# Designing a minibinder for an iron transport ATP-binding protein

How can a small helical protein grip a surface where greasy side chains, charged groups and exposed loop backbone lie side by side? Covering nonpolar atoms releases water favorably, but any polar group buried along the way needs a new partner. This problem is posed by a site on the iron complex transport system ATP-binding protein from Lachnospiraceae.

Target sequence: MSTEKVCCIKLDNVDVGYGSKAIVQKINIDITKGKITVIIGPNGAGKSTILKSIIRQLKTIKGGIYVQDENEYKKLETIPKNDFAKKVSVMLTNKVSTELMTVKEVIEMGRYPYTGQFGMLKDSDKEIVQQTIRNFELEDLEYMDFNKISDGQKQRVLLARALCQNPEILILDEPTSFLDIKHKISLLQTLRSLAKKRGITIIMTLHEVELAQKISDEVICVKNKSIFKYGKTNEVFSEDTINRLYDINENEIGYDPVFSTVEFSRVTGEPKIMVLSNCGKGIDIYRQLQKEGVPFHAGIVYKNDIDYNLAQKLAVDYIEIAPFEKITDEDVLCAKKKIDKMDKIILLPLTYGDSNAKLKEVVEYAKNKAKKLICVP

Starting minibinder, 66 residues: NELEENIEIIVKALLEWVKENDFDGYSPKYLLRFLKKMAKRFLKKGYSVEEAIEKMKKQVEFFLKI

Computed backbone of the complex, before any changes:
């Protein structure tokens, strides 16, 4: 056996949808065992419909879904219902009704596939439930009414229940919805640990594209009733791919896959303000000018400076210097000519070195000749 | 007694609904124990038979369908 990719689920020429109406067509994807696969795309593209077909809540219209069982792949519908429930666990964000149940009872529900002919939890099931409660640090909550605990605690309990089922495959539909940032990060870090340490295969949808890039091993992009692109995260996440996925126009900034960020669109127009900054000092000013609807010139910026990444997105213009190259007299002259056309120069504390020593000449010119100079501490 | 009669009504309705909807992955005896327990709790909390049935369908769907 190769030590390379092993697939736990295969979708072979699959159409998914409702009745005869296909929502996503000609699906040909493989889900890698023990990895995190995230499905992204516009609202209404069919992300949840794909998940529902994998968990047997919707019949496929065409093709077949195959699940690995030991050393073979079995067609999804041929797997006995109880065996499927032992292999696959689901955590859905919506439509949870748990009234009049304790946290412990909610977690115990994860053992239902194992209750056998007598329908009772065995001592081994009770031990698994208690170990799960300990692993999720839920001892203080275990006898509380589930509906009376916080949303973050509820999410943790539902994940504990899903894992109490002892699945090989965990499927989550928008599990970060309604969570604050702390609980989003905690959930995703827990999922990363489960995939790495326990080898659990995770398939989920995420609303937050930046989190999808950071957490996933592989990504499936859904658009226009089909799979737009799928593969390893670093191969899928490009500015072109994400912008096309969400119909972001070329005049819009779009998604930055290097920093996993978005910015609002550049303010266009003749710049009357120049910002002189380096080493990250310009970032807040660039964003503030953008918020105020003010086009600006970013002055002299090295391509390897933190400021460069945002300047190329938000500034109307700038003087670009190759990494570590010396600023030339011609660069200084160009900057001086631009300063002459500005109504205002915003000067931040600059860091100087051997390569950019001539920036001092630009600063002195601005101090002596600018119509208005604002020094920011 | 009335409580036990209402529990039986609720459980019968839920079992019928589960059969019609072909739920996966449950033990019939486990389901029965769960339904009896929850029906009693909803009725004691003051819910009507109809209200209890609707709430319990959602519980079963979430936890026992998969």
């Amino acid at each position: 056996m190769s030590t390379e990719k092993v697939c736990c689920i295969k979708l072979d020429n699959v159409d998914v949808g409702y009745g005869s109406k296909a929502i996503v067509q000609k699906i040909n994807i493989d889900i890698t065992k023990g990895k995190i696969t995230v499905i992204i795309g516009p609202n209404g593209a069919g992300k949840s419909t794909i998940l529902k077909s994998i968990i047997r809540q919707l019949k496929t219209i065409k093709g077949g879904i195959y699940v690995q069982d030991e050393n073979e792949y079995k067609k999804l519908e041929t797997i006995p219902k109880n065996d499927f429930a032992k292999k696959v666990s689901v955590m859905l964000t919506n439509k949870v009704s748990t009234e009049l149940m304790t946290v412990k009872e909610v977690i115990e529900m994860g053992r239902y596939p194992y209750t056998g002919q007598f329908g009772m939890l065995k001592d081994s099931d009770k031990e698994i439930v208690q170990q799960t409660i300990r692993n999720f640090e839920l001892e203080d909550l275990e006898y509380m009414d589930f509906n009376k605990i916080s949303d973050g605690q509820k999410q943790r309990v539902l994940l504990a229940r899903a894992l109490c089922q002892n699945p090989e495959i965990l499927i989550l539909d928008e599990p970060t919805s309604f969570l604050d940032i702390k609980h989003k990060i905690s959930l995703l870090q827990t999922l990363r640990s489960l995939a790495k340490k326990r080898g659990i295969t995770i398939i989920m949808t995420l609303h937050e594209v930046e989190l999808a890039q950071k957490i996933s091993d592989e990504v499936i992009c859904v658009k226009n009733k089909s799979i737009f692109k799928y593969g390893k995260t670093n191969e899928v996440f490009s500015e072109d791919t994400i912008n096309r996925l969400y119909d972001i126009n070329e005049n819009e900034i779009g998604y930055d896959p290097v920093f996993s960020t978005v910015e609002f669109s550049r303010v266009t127009g003749e710049p009357k303000i120049m910002v002189l900054s380096n080493c990250g000092k310009g970032i807040d000013i660039y964003r503030q000018l953008q918020k105020e609807g003010v086009p600006f010139h970013a002055g002299i910026v090295y391509k390897n400076d933190i400021d460069y990444n945002l300047a190329q997105k938000l500034a109307v213009d700038y003087i670009e210097i190759a990494p570590f190259e010396k600023i030339t007299d011609e660069d200084v002259l160009c900057a001086k000519k631009k300063i002459d056309k500005m109504d205002k120069i915003i000067l931040l504390p600059l860091t100087y070195g051997d390569s950019n020593a001539k920036l001092k000449e630009v600063v002195e010119y601005a101090k002596n000749k600018a119509k208005k100079l604002i020094c920011v501490p | 007694n009335e409580l036990e009669e209402n529990i039986e009504i609720i459980v019968k309705a839920l079992l019928e609904w589960v059969k019609e909807n072909d739920f996966d992955g449950y033990s019939p005896k486990y389901l029965l124990r769960f339904l009896k327990k929850m029906a009693k709790r909803f009725l004691k909390k003051g819910y009507s038979v109809e209200e209890a049935i609707e709430k319990m369908k959602k519980q079963v769907e979430f936890f026992l369908k998969i």

All structures and binding effects described here are inferred by computation, not observed. Each step makes substitutions in the current lead, the best design so far, and is judged against it. Substitutions always refer to binder residues.

## 1. Y30H, M38L and R41M

Making Y30H, M38L and R41M together in helix 2 is predicted to be very harmful. In the starting binder, Y30 rests against target M109, Y112, T115 and G119, while M38 covers target L100 and M101. Binder R41 hydrogen-bonds to the backbone of target L100 and forms a salt bridge with target E105.

Methionine cannot replace those polar bonds, and histidine offers less nonpolar surface than tyrosine. Either loss could matter, but the variant cannot be placed reliably on the target. The starting design remains the current lead.

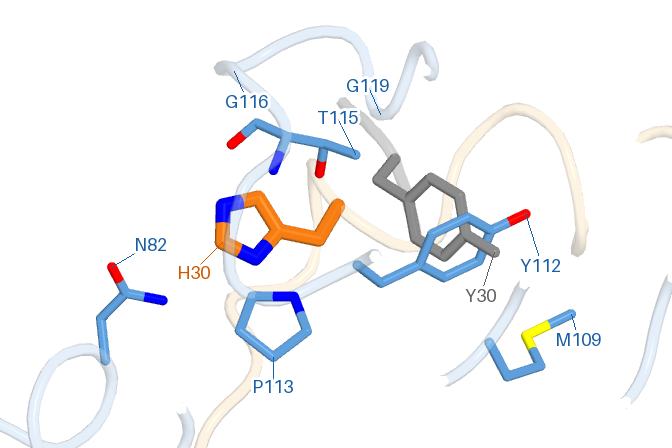
Y30H near target M109, Y112 and T115, with the old side chain in gray, the new one in orange and target residues in blue. Here and below, any dashes link polar atoms that lie close in one sampled model; only those that persist from model to model count as bonds in the text.

## 2. M38D and F42L

The calculation strongly disfavors M38D with F42L. In the current lead, these helix 2 positions together cover the target loop at E99, L100 and M101. No dependable complex emerges for the variant. Aspartate would put a charge against nonpolar side chains and near an acidic one, a plausible cost, though losing the phenylalanine ring may also contribute. Neither substitution is kept.

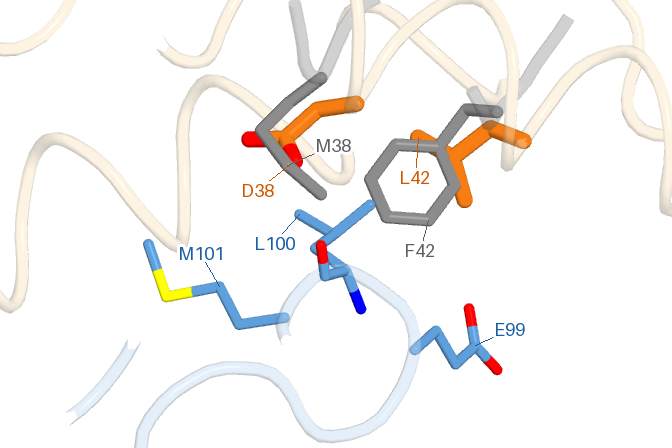
M38D and F42L beside target E99, L100 and M101.

## 3. K29S and R41V

K29S and R41V, both in helix 2, are also strongly disfavored and are dropped. Binder K29 normally leans on target F118, and valine cannot reproduce the bonds from binder R41 to target L100 and E105. The variant's position on the target is uncertain. As in step 1, removing the arginine accompanies a large setback, which casts suspicion on that change without isolating it.

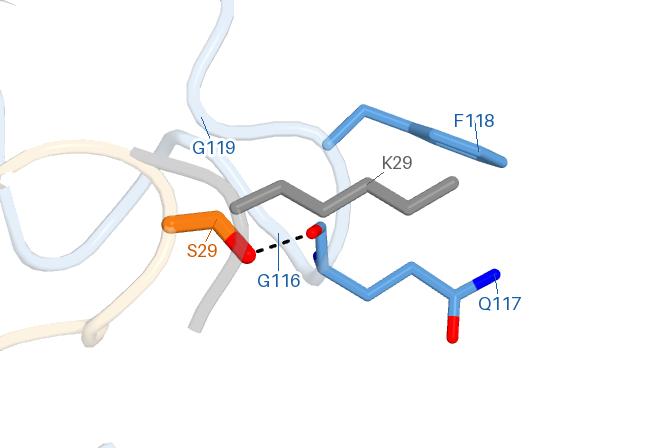
K29S beside the target loop from G116 to G119.

## 4. S27G and K65R

The loop substitutions S27G and K65R are predicted to be harmless, but bring no gain. Glycine gives up the serine's hydrogen bond to the backbone of target G116. Binder R65 lies against target Q57 and makes a backbone hydrogen bond to it, where lysine only grazed it, and binder Y26 gains contact with target Y112. These changes may roughly cancel, and the current lead stands.

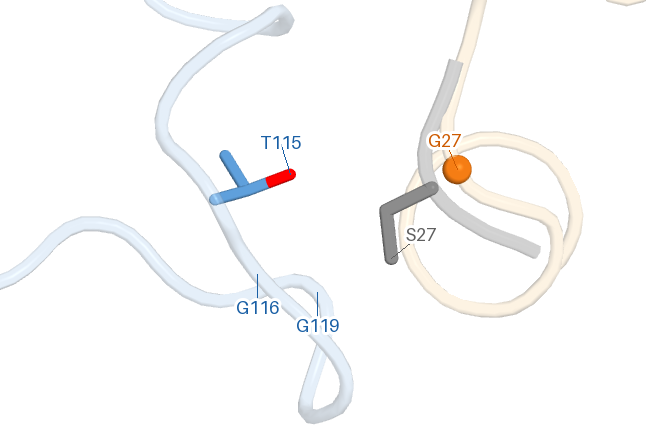
S27G near target T115, G116 and G119.

## 5. F23Y, K29I and K65E

Combining F23Y, K29I and K65E is about neutral in the calculation, so none is carried forward. Binder Y23, in a loop, makes fuller contact with target K81. Binder I29 touches target G119 as well as F118, binder E65 pairs with target R161, and binder Y47 gains a hydrogen bond to target E99.

Against this, binder D22 and D24 lose their salt bridges to target K81, and binder I66 leaves target F84. The new contacts appear merely to replace old ones.

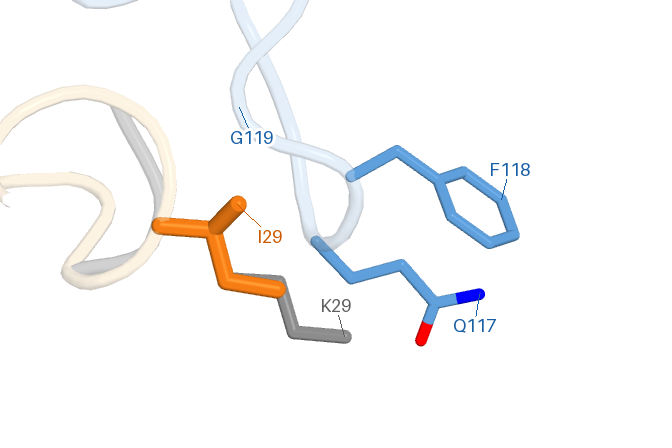
K29I beside target Q117, F118 and G119.

## 6. D22M and Y30L

D22M with Y30L is predicted to be harmful, and the pair is set aside. Binder D22, in a loop, holds target K81 through a salt bridge and a backbone hydrogen bond, whereas methionine finds no lasting contact. The neighboring salt bridge from binder D24 goes too.

At binder position 30, leucine keeps target T115 but loses M109, Y112 and G119. A broad ring probably spans this patch better than a branched chain, although the lost charge pairs could also explain the result.

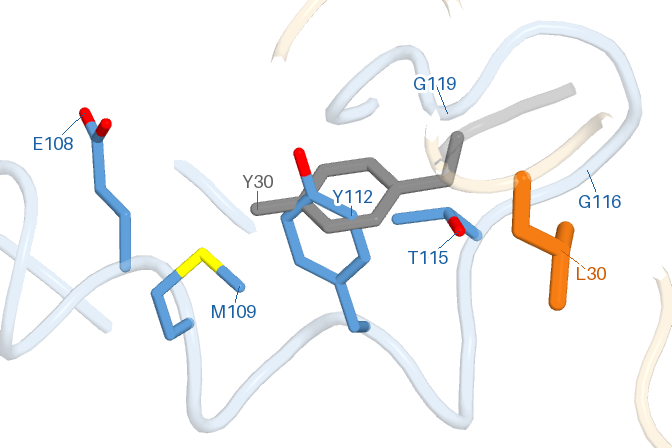
Y30L among target M109, Y112, T115 and G119.

## 7. R41M, K55R and F63K

The calculation heavily disfavors R41M, K55R and F63K together, leaving the current lead unchanged. Binder F63, on helix 3, nestles among target T98, M101, V106, M109 and R161. Lysine would bring a positive charge into these largely nonpolar surroundings, close to an arginine.

K55R could in principle preserve the salt bridge to target E99, but R41M again removes a partner for target E105. With no trustworthy model of the complex, these explanations remain inferences.

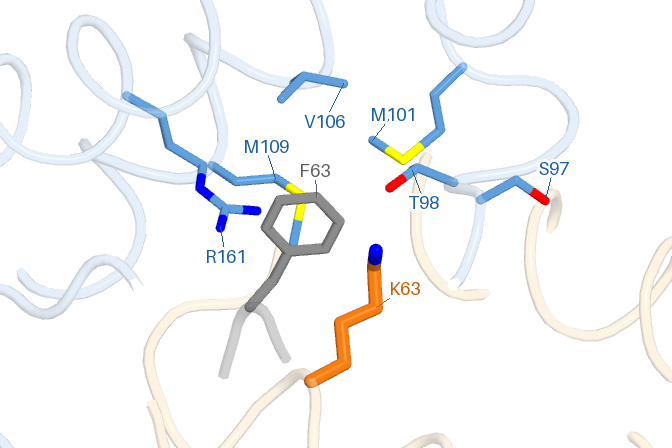
F63K among target T98, M101, V106, M109 and R161.

## 8. K29G and K65P

K29G with K65P is predicted to be helpful, and this variant becomes the current lead. Glycine in helix 2 gives up the lysine's packing against target F118 and only brushes that loop. Proline, near the binder's C terminus, makes no persistent contact, where lysine grazed target Q57.

The direct contacts therefore do not explain the gain. Elsewhere, binder S27 and Y47 acquire hydrogen bonds to target T115 and E99, respectively. Because glycine widens the range of backbone conformations and proline narrows it, the pair may act by adjusting how the binder sits.

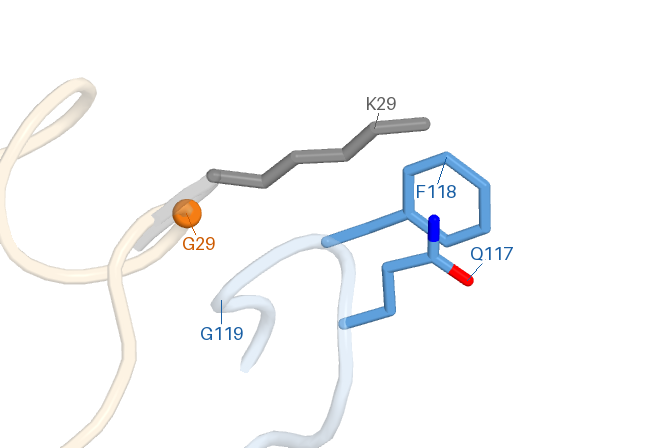
K29G next to target Q117, F118 and G119.

## 9. N1S, Y30F and L64F

The calculation favors N1S, Y30F and L64F, and all three enter the current lead. Binder position 1 has no stable target contact before or after. Binder F30 retains the tyrosine's contacts with target Y112, T115 and G119 and recovers M109, which the preceding lead had lost. In the binder's tail, F64 settles against target M109 and Y112, where leucine had come to touch Y112 only lightly.

The two rings plausibly cover this shared nonpolar patch more fully, though their contributions cannot be separated. The tyrosine hydroxyl appears dispensable.

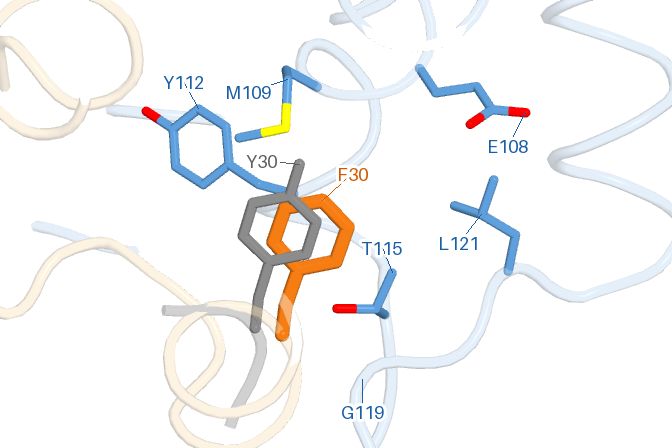
Y30F beside target M109, Y112, T115 and G119.

## 10. D24Y and S27A

D24Y and S27A, in the loop before helix 2, are predicted to be harmless but no improvement, and are not adopted. Tyrosine trades a salt bridge with target K81 for a glancing touch. Alanine loses the hydrogen bonds to target T115 and G116 and instead rests on target Y112. Those polar bonds may be worth little overall, perhaps because water competes for them, or the new packing may compensate.

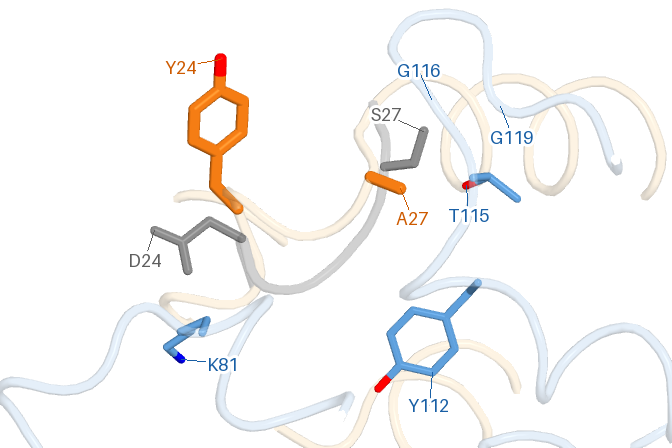
S27A and D24Y near target K81, Y112, T115 and G116.

## 11. F34G and F62L

F34G with F62L is predicted to be severely harmful, so the current lead stays. Glycine in helix 2 abolishes the packing against target M101 and M109, and may also weaken the helix. On helix 3, leucine retains target T98 but no longer reaches V96 or L158. Binder Q59 gains contact with target T98, apparently too little to make up for the loss of two large nonpolar rings.

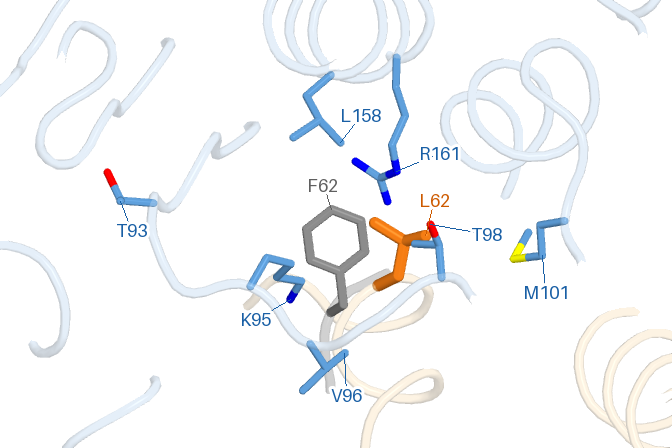
F62L near target V96, T98 and L158.

## 12. L14M and I66F

L14M and I66F are favored by the calculation, and both join the current lead. Binder position 14, in helix 1, has no regular target contact with either side chain. The binder's terminal I66 by now only skims target I55 and F84, whereas phenylalanine lies against both, along with target A85, V88 and V90.

Binder G29 also gains a backbone-to-backbone hydrogen bond with target Q117, while binder D24 loses its salt bridge to target K81 and binder R41 its packing against target L100. Better filling of a hydrophobic pocket is the likeliest explanation, though an indirect effect of L14M is possible.

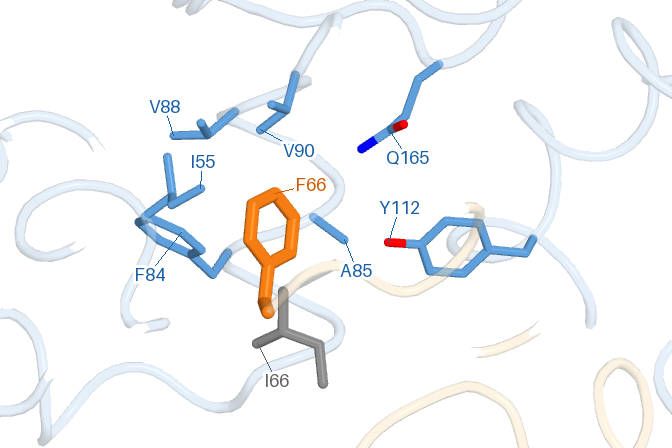
I66F among target I55, F84, A85, V88 and V90.

## 13. F30R and F62V

The calculation strongly disfavors F30R with F62V, and neither is retained. Arginine in helix 2 hydrogen-bonds to target N82 and still touches Y112 and G119, but loses target M109 and T115. On helix 3, valine reaches only target V96, where phenylalanine also covered K95, S97, T98 and L158.

Binder Y26, S27 and Q59 also lose contacts with target K81, T115 and S97, respectively. The new hydrogen bond seems a poor exchange for so much packing.

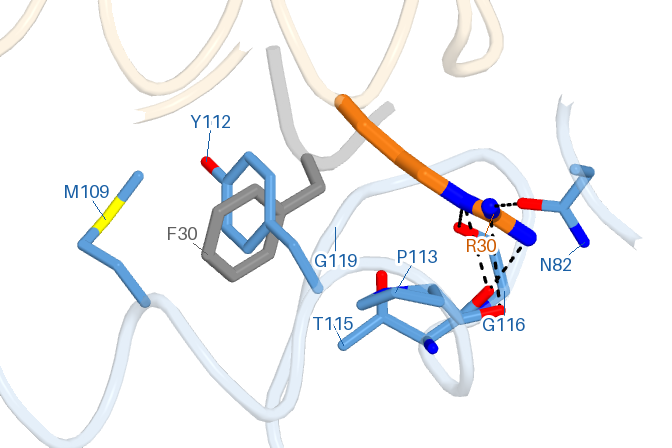
F30R near target N82, M109, Y112 and T115.

## The final design and what the target wants

The best design is the one from step 12, carrying N1S, L14M, K29G, Y30F, L64F, K65P and I66F. The calculation strongly favors it over the start and models its interface with confidence.

Final sequence: SELEENIEIIVKAMLEWVKENDFDGYSPGFLLRFLKKMAKRFLKKGYSVEEAIEKMKKQVEFFFPF

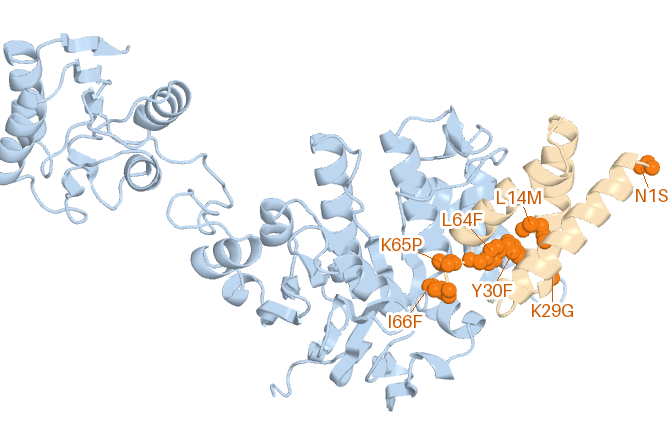
The final complex, with the target in pale blue, the binder in pale orange and side chains that differ from the start as orange spheres.

The predictions favor an interface built on large nonpolar side chains, although no substitution was tested alone. Binder F30, F34, F63 and F64 surround target M109, binder F62 covers target V96 and L158, and binder F66 fills the pocket around target F84. Binder M38 and F42 cover the loop around target L100.

Around this core, the favored designs keep complementary charges: binder K37 and R41 face target E105, binder K55 faces target E99, and binder D22 faces target K81. Binder positions 24, 27, 29 and 65 are more tolerant, with G29 and P65 favored as a pair.

The predictions argue against shrinking the rings at binder positions 30, 34 and 62, placing charges at 30, 38 or 63, and replacing R41 with a nonpolar residue.